Side-chain replacements in an Fv against a DUF3775 protein

The surface this antibody Fv covers is a set of helices and connecting loops, mixing aromatic and small hydrophobic residues with acidic patches and arginines. It belongs to a DUF3775 domain-containing protein from Rhodobacterales. The structures are models and every verdict on binding is a prediction drawn from them, with nothing measured.

Target: MLDISLAKIVRVIALAREYGSDGVSTRRYISELNEDEQSSLVALMWVGRGSYAPDDIEEARRLAVAEHTAPTETYLGGEPQLADMLEDGLDAMEINVADAEDHLRERP

Starting Fv: VH: QVQLVQSGAEVKKPGASVKVSCKASGYTFDYQKIHWVRQAPGQGLEWMGEISFYDGKTNYNEKFNTRVTMTRDTSTSTVYMELSSLRSEDTAVYYCVLFLKSPYDEKGSYWGQGTTVTVSS VL: DIQLTQSPSFLSASVGDRVTITCSASTSIKSLEWYQQKPGKAPKLLIYTISNLQSGVPSRFSGSGSGTEFTLTISSLQPEDFATYYCHQDYVRPSTFGQGTKLEIK

Structure prediction before any mutation:
């Protein structure tokens, strides 16, 4: 189970696509997430990257915490395919993002 | 320096059980899984299942689900695979495998030396 | 279950040849490994996550592909490359292997 809302994941994806994974806005948003949210984001990216099976998401999140050696925004910012990997992770987890993305666009 | 050392060869009769051990060294197992893969003579590789060293959770290949049991002993860094109701087609080399998931680093794959199990009447 | 089908099952080639082995998955997957196995020995990892060369593996080995089609390439075959090659996925349970490709040198 991920400890981050779908809306926040979609926000990171949108920021990474617009400003780049290493963009100031992207890094700042990630840095302001709590540790549970950051580790969930890392684990989701690893699933999308193919490093972990979708069924192993909780184990991946535990490793993201235990072996954490750099700020999460620095680590994720170093991945130029971050947005694609997060989307692939959501797809692998069979999470429907369409309603959340439409809702976010309508709100601002 | 990661090393997986398995127990020795076994000869069994049909209907018996076999328990193969796999001792890991060169790191702590805290967050890793050990997989079991077998290879019958002249055949390919077949995944049997996995056990998480973290919490002992197992996932078995459905083909073996009723006959295989995997356990771990954290104090000795050892995992065990037991296969029951042996048949002649279970004759194979059995490997324990660590698909090292160091997600912040380069991945690795570490295989035990293999344990030959021969099932014959 | 994801079936991995390798082609060819058997290949004979000369030292210096470029060799390509393919692996087809029954459904789309995001990760695939390639292993080399010599008689009497455990498999050795060559390529992880489709295209990443494992440490200590010669650069003549490379991996590529996406979706359902994946390849292992040996750019200039050496005598020590005589072995059986397997593709492997551990992205979707159960973990599965291809049936193997036996590479013999002429």
């Amino acid at each position: 189970m991920l400890d981050i809302s779908l809306a926040k994941i979609v926000r990171v994806i949108a920021l990474a696509r617009e400003y780049g994974s290493d963009g100031v806005s992207t890094r700042r948003y990630i840095s302001e997430l709590n540790e549970d949210e950051q580790s969930s984001l890392v684990a989701l990216m690893w699933v999308g990257r193919g490093s972990y099976a979708p069924d192993d998401i909780e184990e991946a999140r535990r490793l993201a915490v235990a072996e954490h050696t750099a700020p999460t925004e620095t680590y994720l910012g170093g991945e130029p395919q971050l947005a694609d990997m997060l989307e692939d992770g959501l797809d692998a987890m069979e999470i429907n993002v369409a309603d959340a993305e439409d809702h976010l666009r309508e709100r601002p | 320096q990661v090393q997986l050392v398995q127990s020795g060869a076994e000869v069994k009769k049909p209907g018996a059980s076999v328990k193969v051990s796999c001792k890991a060294s060169g790191y702590t197992f805290d967050y890793q899984k050990i997989h079991w893969v077998r290879q019958a003579p002249g055949q390919g590789l077949e995944w049997m299942g996995e056990i998480s060293f973290y919490d002992g959770k197992t996932n078995y290949n459905e083909k073996f689900n009723t006959r295989v049991t995997m356990t771990r002993d954290t104090s000795t860094s050892t995992v065990y695979m037991e296969l029951s109701s042996l048949r002649s087609e279970d004759t194979a080399v059995y490997y324990c495998v660590l698909f090292l998931k160091s997600p912040y680093d380069e991945k690795g794959s570490y295989w035990g030396q293999g344990t030959t199990v021969t099932v014959s009447s | 279950d994801i079936q991995l089908t390798q082609s060819p099952s058997f290949l004979s080639a000369s030292v210096g040849d470029r060799v390509t082995i393919t692996c087809s998955a029954s459904t789309s997957i995001k990760s695939l490994e390639w292993y080399q196995q010599k008689p009497g020995k455990a498999p050795k990892l060559l390529i992880y996550t489709i295209s990443n060369l494992q440490s200590g593996v010669p650069s003549r080995f490379s991996g590529s592909g996406s979706g359902t089609e994946f390849t292992l390439t040996i750019s200039s075959l050496q005598p020590e490359d005589f072995a059986t090659y397997y593709c492997h996925q551990d992205y979707v349970r159960p973990s599965t292997f291809g049936q193997g490709t036996k590479l013999e040198i002429k």

Numbering is sequential along each chain. Binder residues are marked VH or VL, and the rest are the target's. The baseline is the best design so far.

Design 1. VH Y104F + VL Y91R. VH Y104 lies against W46, A64, E67, H68 and Y75 and hydrogen-bonds to the A64 backbone, while VL Y91 touches G50 and bonds to the V47 backbone. With these replacements, the target is predicted to find the Fv a far looser partner. No reliable pose emerges, so contacts cannot explain the drop.

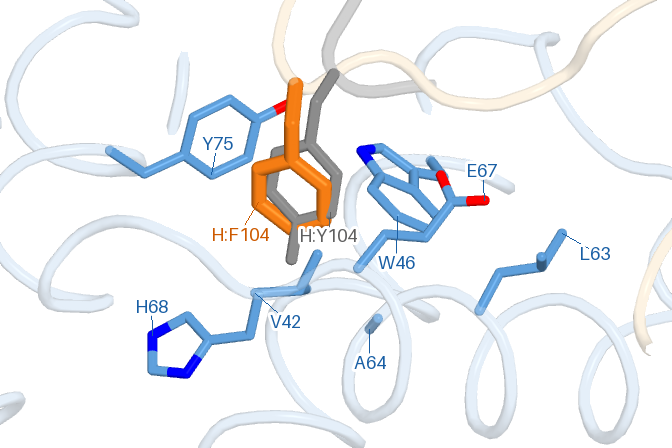
VH Y104F near W46, A64 and Y75, with the old side chain gray, the new one orange and target residues blue. Each close-up shows one of several predicted models, with close polar atoms joined by dashes; the text follows the consensus of the predictions, so the two can differ.

Design 2. VH Y31R changes a CDR-H1 tyrosine resting on L63 and A66. Versus the baseline, it is predicted to bind about equally well. Arginine reaches the same residues, suggesting that its aliphatic stem can stand in for the ring.

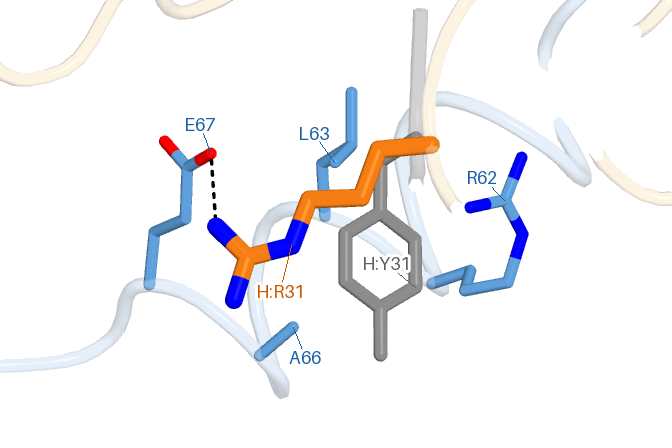
VH Y31R beside L63 and A66.

Design 3. VH Y31L + VL K30R. The tyrosine covers L63 and A66, and the CDR-L1 lysine forms a salt bridge with D88. This variant is expected to bind more strongly and becomes the baseline. Leucine keeps the L63 contact, while arginine lies along D88 and A92 and pairs with D91. VH S102 also gains a hydrogen bond to E67. Either replacement could be responsible.

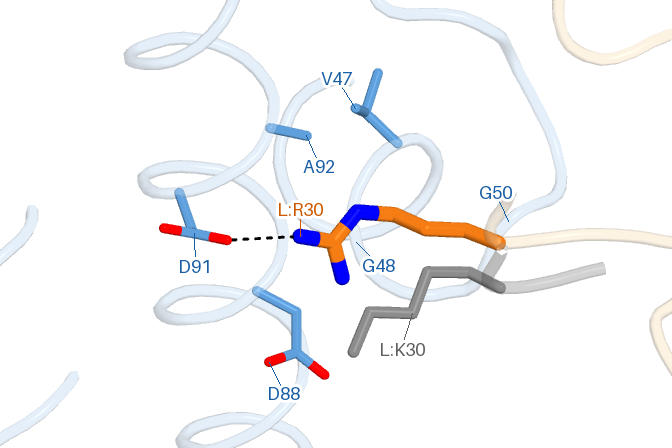
VL K30R near D88, D91 and A92.

Design 4. VH Y54K replaces a CDR-H2 ring that leans on R62. The target should find this a looser partner, according to the model. Lysine puts a positive charge beside the arginine, so repulsion and lost packing probably both contribute.

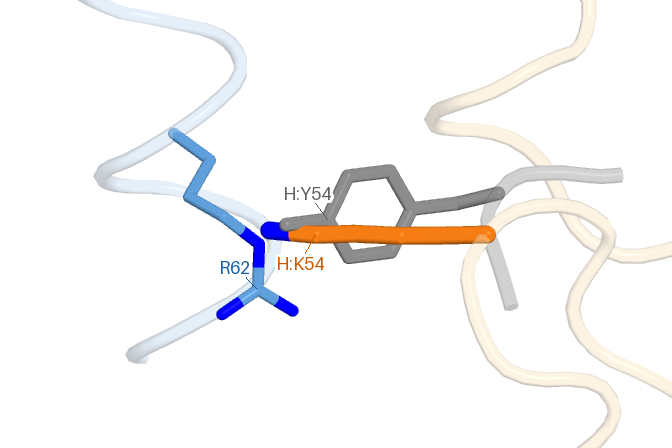
VH Y54K beside R62.

Design 5. VH Y27L + VH Y104K. VH Y27 hydrogen-bonds to E67, and VH Y104 fills the site between W46 and Y75. Predicted binding roughly matches the baseline. Leucine makes no lasting contact and lysine only grazes E67 and T69. VL R30 gains a salt bridge to D88, but the contacts do not really explain why such losses are tolerated.

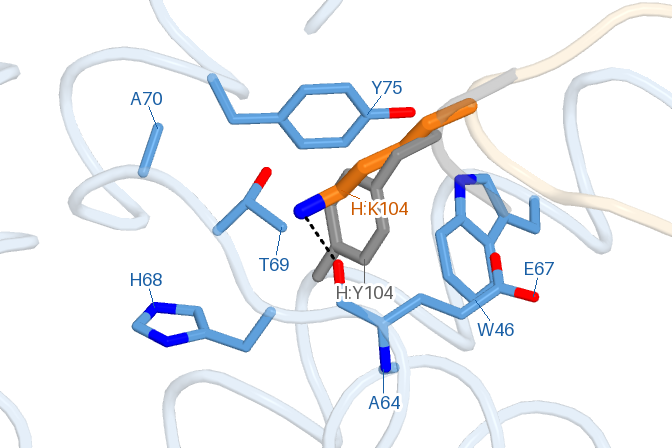
VH Y104K near W46, E67, T69 and Y75.

Design 6. VH Y54G + VH Y104G removes the ring on R62 and the ring beside W46. The variant is computed to bind less strongly than the baseline. The first glycine loses touch with the target, the second only brushes R49, and VH Y27 and VH S102 lose their bonds to E67. Lost packing and added flexibility are plausible causes.

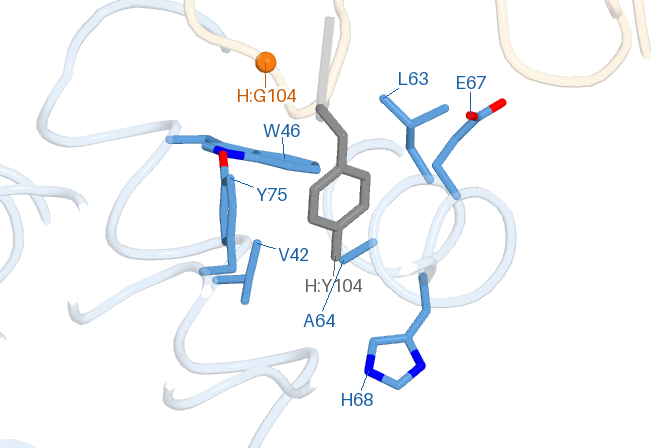
VH Y104G near W46, A64 and Y75.

Design 7. VH K101W + VH P103L. In CDR-H3, the lysine contacts Y52, including a backbone hydrogen bond, and the proline sits on W46. The target is predicted to find this an essentially unchanged partner. Tryptophan covers S51 and Y52 and bonds to the S51 backbone, while leucine leaves W46 and VH S102 releases E67. Gains and losses may cancel.

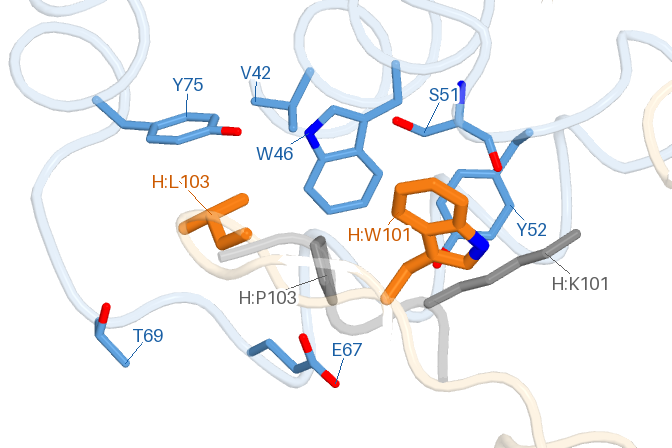
VH K101W and VH P103L near W46, S51 and Y52.

Design 8. VH Y27R + VH L31V changes residues that bond to E67 and touch L63, respectively. Versus the baseline, modelled binding is about equal. Arginine hardly reaches E67, but VH T28 picks up a hydrogen bond there, perhaps compensating. Valine rests on R62 and L63.

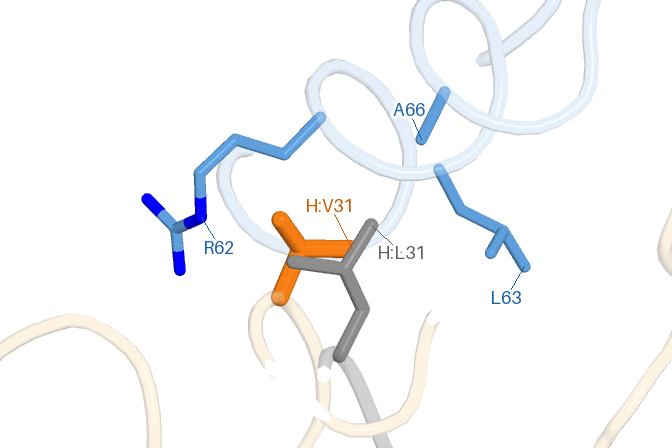
VH L31V beside R62 and L63.

Design 9. VH L31F + VH Y104F. The leucine touches L63, and the tyrosine bonds to the A64 backbone from its site beside W46. This variant is predicted to bind less strongly. VH F31 shifts to A66, and VH F104 keeps the packing but has no hydroxyl for the bond. VH K107 also ends up near the like-charged R49. Any of these could contribute.

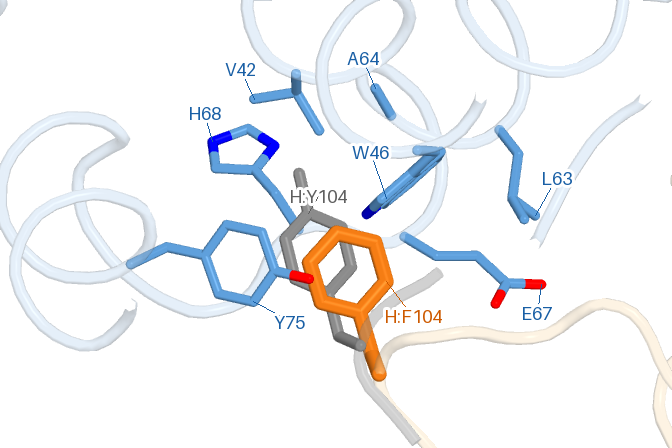
VH Y104F near W46, A64 and Y75.

Design 10. VL Y91W replaces a CDR-L3 tyrosine that bonds to the V47 backbone and now covers G50, Y52, A53 and P54. The target is predicted to find this a tighter partner, and it becomes the baseline. Tryptophan gives up the bond, keeps the loop contacts and reaches A92. Its broader face probably suits this flat stretch of mostly small residues.

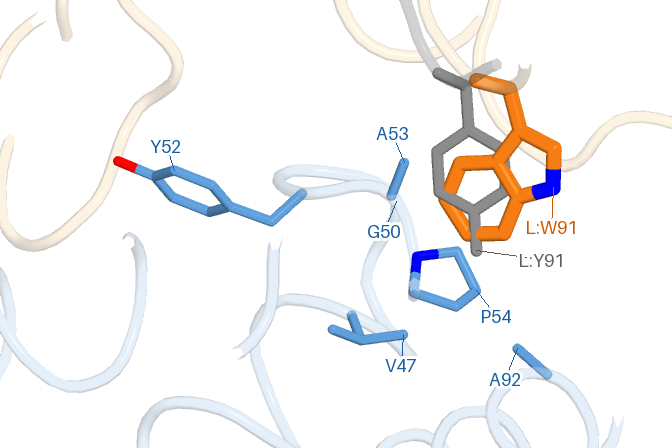
VL Y91W near G50, Y52, A53, P54 and A92.

Design 11. VH K107D + VL D90I. The lysine has no persistent contact, and the aspartate only skims A53. Versus the baseline, the pair is predicted to bind better, so both carry forward. Neither position gains contacts, but VH Q32 now bonds to E67, VH L100 meets Y52, and the VH P103 backbone bonds to R49, while VH K101 leaves Y52. The effect looks indirect, perhaps through loop shape or a friendlier charge near R49.

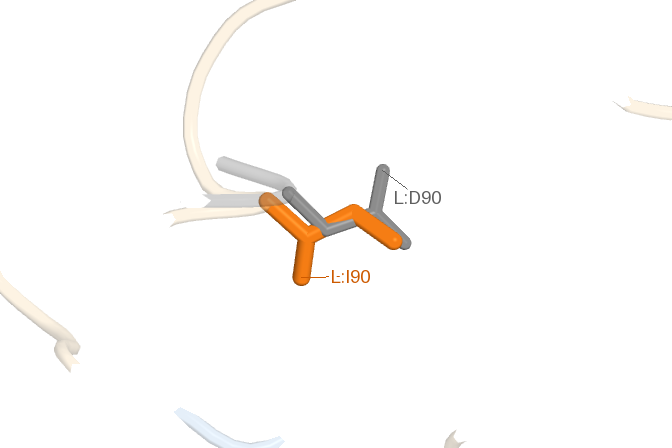
VL D90I, with no target residue close enough to draw.

Design 12. VH P103Y + VL T49S. The proline nestles against W46, Y52 and L63 and makes that R49 bond, while the CDR-L2 threonine touches G50. This variant is expected to bind far less strongly. Tyrosine contacts W46 and E67 but loses the rest, and serine bonds to the G50 backbone. VH Q32 and VH L100 lose their contacts too. The bulky ring may displace CDR-H3, though it is not tested alone.

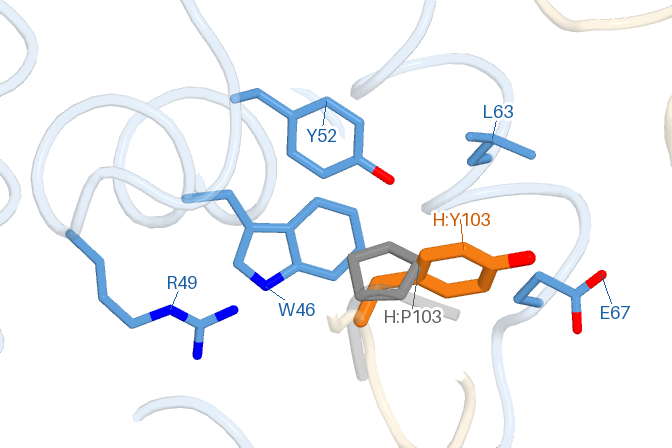
VH P103Y near W46, R49, Y52 and L63.

Design 13. VH Y104A trims the ring that spans V42, W46, A64, E67, H68 and Y75. The target is predicted to find this a looser partner. Alanine holds no steady contact, and VH Y27 and VH Q32 lose their bonds to E67, suggesting that the tyrosine also helps seat neighboring residues.

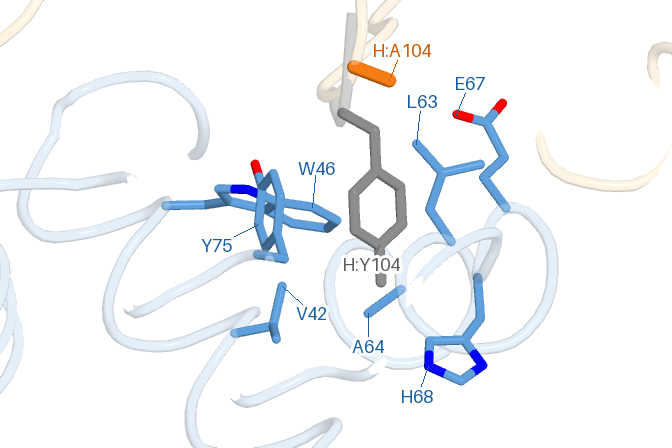
VH Y104A near V42, W46, A64 and Y75.

Design 14. VH S102H + VL S31R. These serines hydrogen-bond to E67 and the G50 backbone, respectively. Versus the baseline, predicted binding is far worse. Arginine bonds to the G50 and S51 backbone, but histidine makes no stable contact and VH Q32 also lets go of E67. One or both sites may lack room for a large side chain.

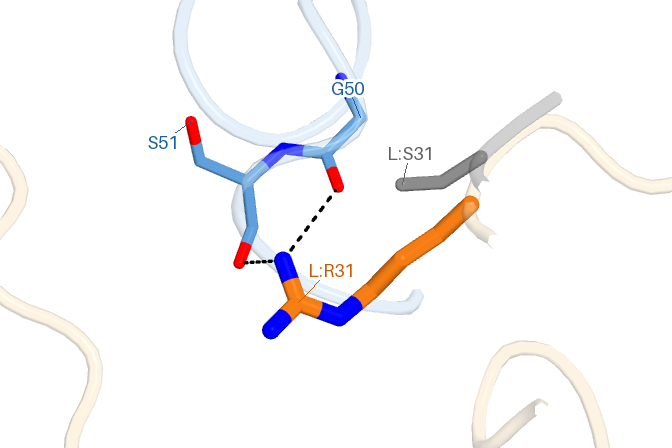
VL S31R beside G50 and S51.

Design 15. VH L31V + VH L100P. The first leucine lies on R62 and L63, the second on Y52. This variant is computed to bind less strongly. Valine keeps its contacts and adds A66, whereas proline leaves Y52 and just grazes S51. Since valine is tolerated in design 8, proline is the likelier cause.

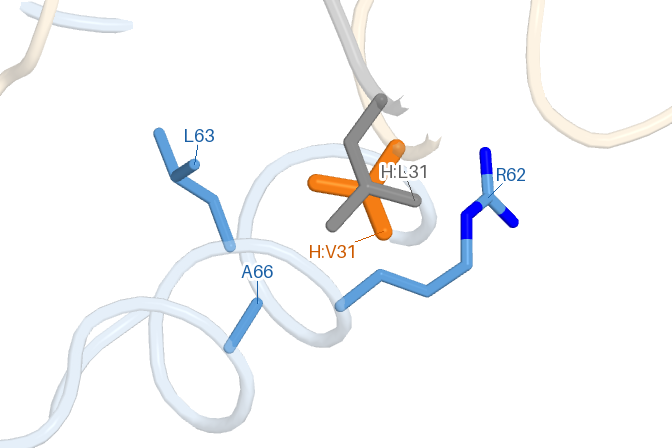
VH L31V near R62, L63 and A66.

Design 16. VH L31M + VL R30S. The leucine touches R62 and L63, and the arginine pairs with D91 and contacts A92. The target should find this a roughly unchanged partner, by prediction. Methionine covers L63 and A66, while serine only brushes G50. The salt bridge seems dispensable here, unless methionine offsets its loss.

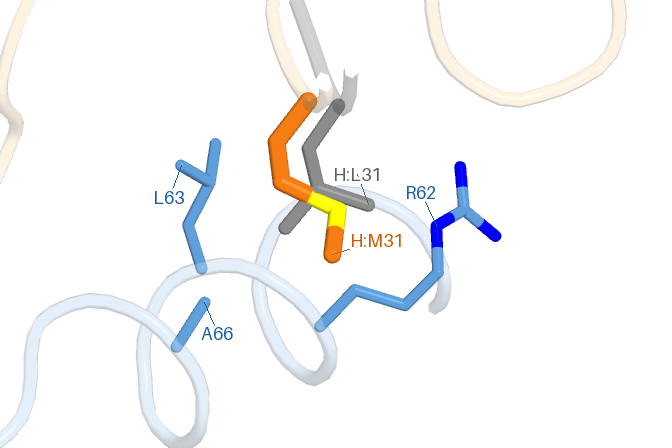
VH L31M near R62, L63 and A66.

Design 17. VH K33R + VL W91Y. The lysine forms salt bridges with D56 and E59, and the tryptophan spans the G50 loop and A92. Versus the baseline, the pair is predicted to bind about equally well. Arginine keeps both bridges, and VH E50 no longer sits near the like-charged D56. That may offset tyrosine's loss of G50 and A92.

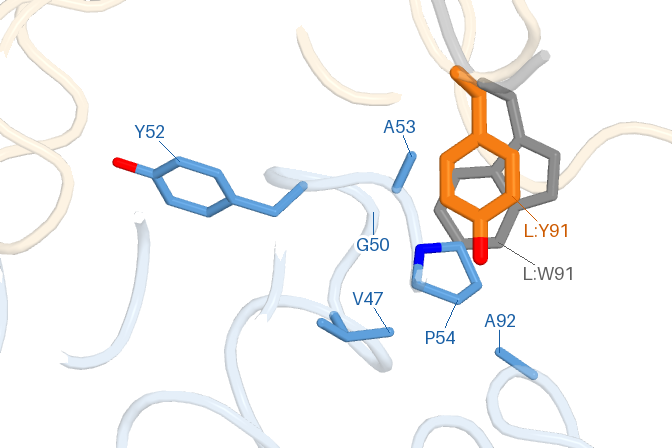
VL W91Y near G50, Y52, P54 and A92.

The best overall is design 11, predicted to bind far better than the start. It carries VH Y31L + VH K107D + VL K30R + VL D90I + VL Y91W.

Final Fv: VH: QVQLVQSGAEVKKPGASVKVSCKASGYTFDLQKIHWVRQAPGQGLEWMGEISFYDGKTNYNEKFNTRVTMTRDTSTSTVYMELSSLRSEDTAVYYCVLFLKSPYDEDGSYWGQGTTVTVSS VL: DIQLTQSPSFLSASVGDRVTITCSASTSIRSLEWYQQKPGKAPKLLIYTISNLQSGVPSRFSGSGSGTEFTLTISSLQPEDFATYYCHQIWVRPSTFGQGTKLEIK

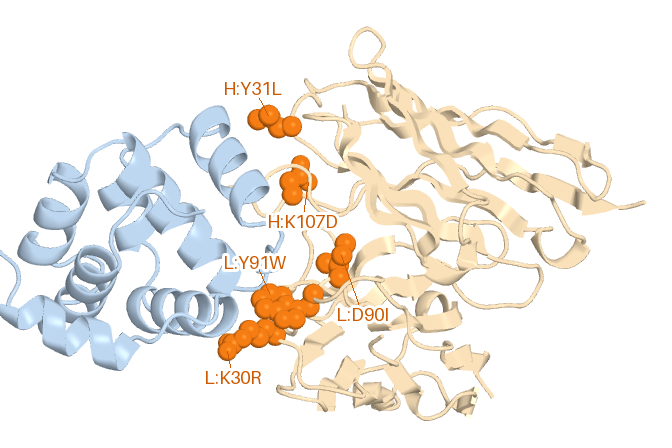
The final complex, with the target pale blue, the binder pale orange and side chains that differ from the start as orange spheres.

For this target, the predictions favor tyrosine at VH 104, packed beside W46 and Y75 and bonded to the A64 backbone, although lysine is tolerated in one pairing. They also favor tryptophan at VL 91 over the G50 loop and a ring at VH 54 against R62. VH 31 accepts several side chains that reach L63.

The best model also keeps proline at VH 103, leucine at VH 100 against Y52, serines at VH 102 and VL 31, and hydrogen bonds around E67. VH K33 meets D56 and E59, VL R93 meets D56, and VH E106 meets R49, though these pairings are never tested alone.

The predictions argue against a positive charge facing R62 and a tiny side chain at VH 104. On the weaker evidence of paired replacements, they also discourage phenylalanine at VH 104, proline at VH 100, tyrosine at VH 103, and enlarging both serines.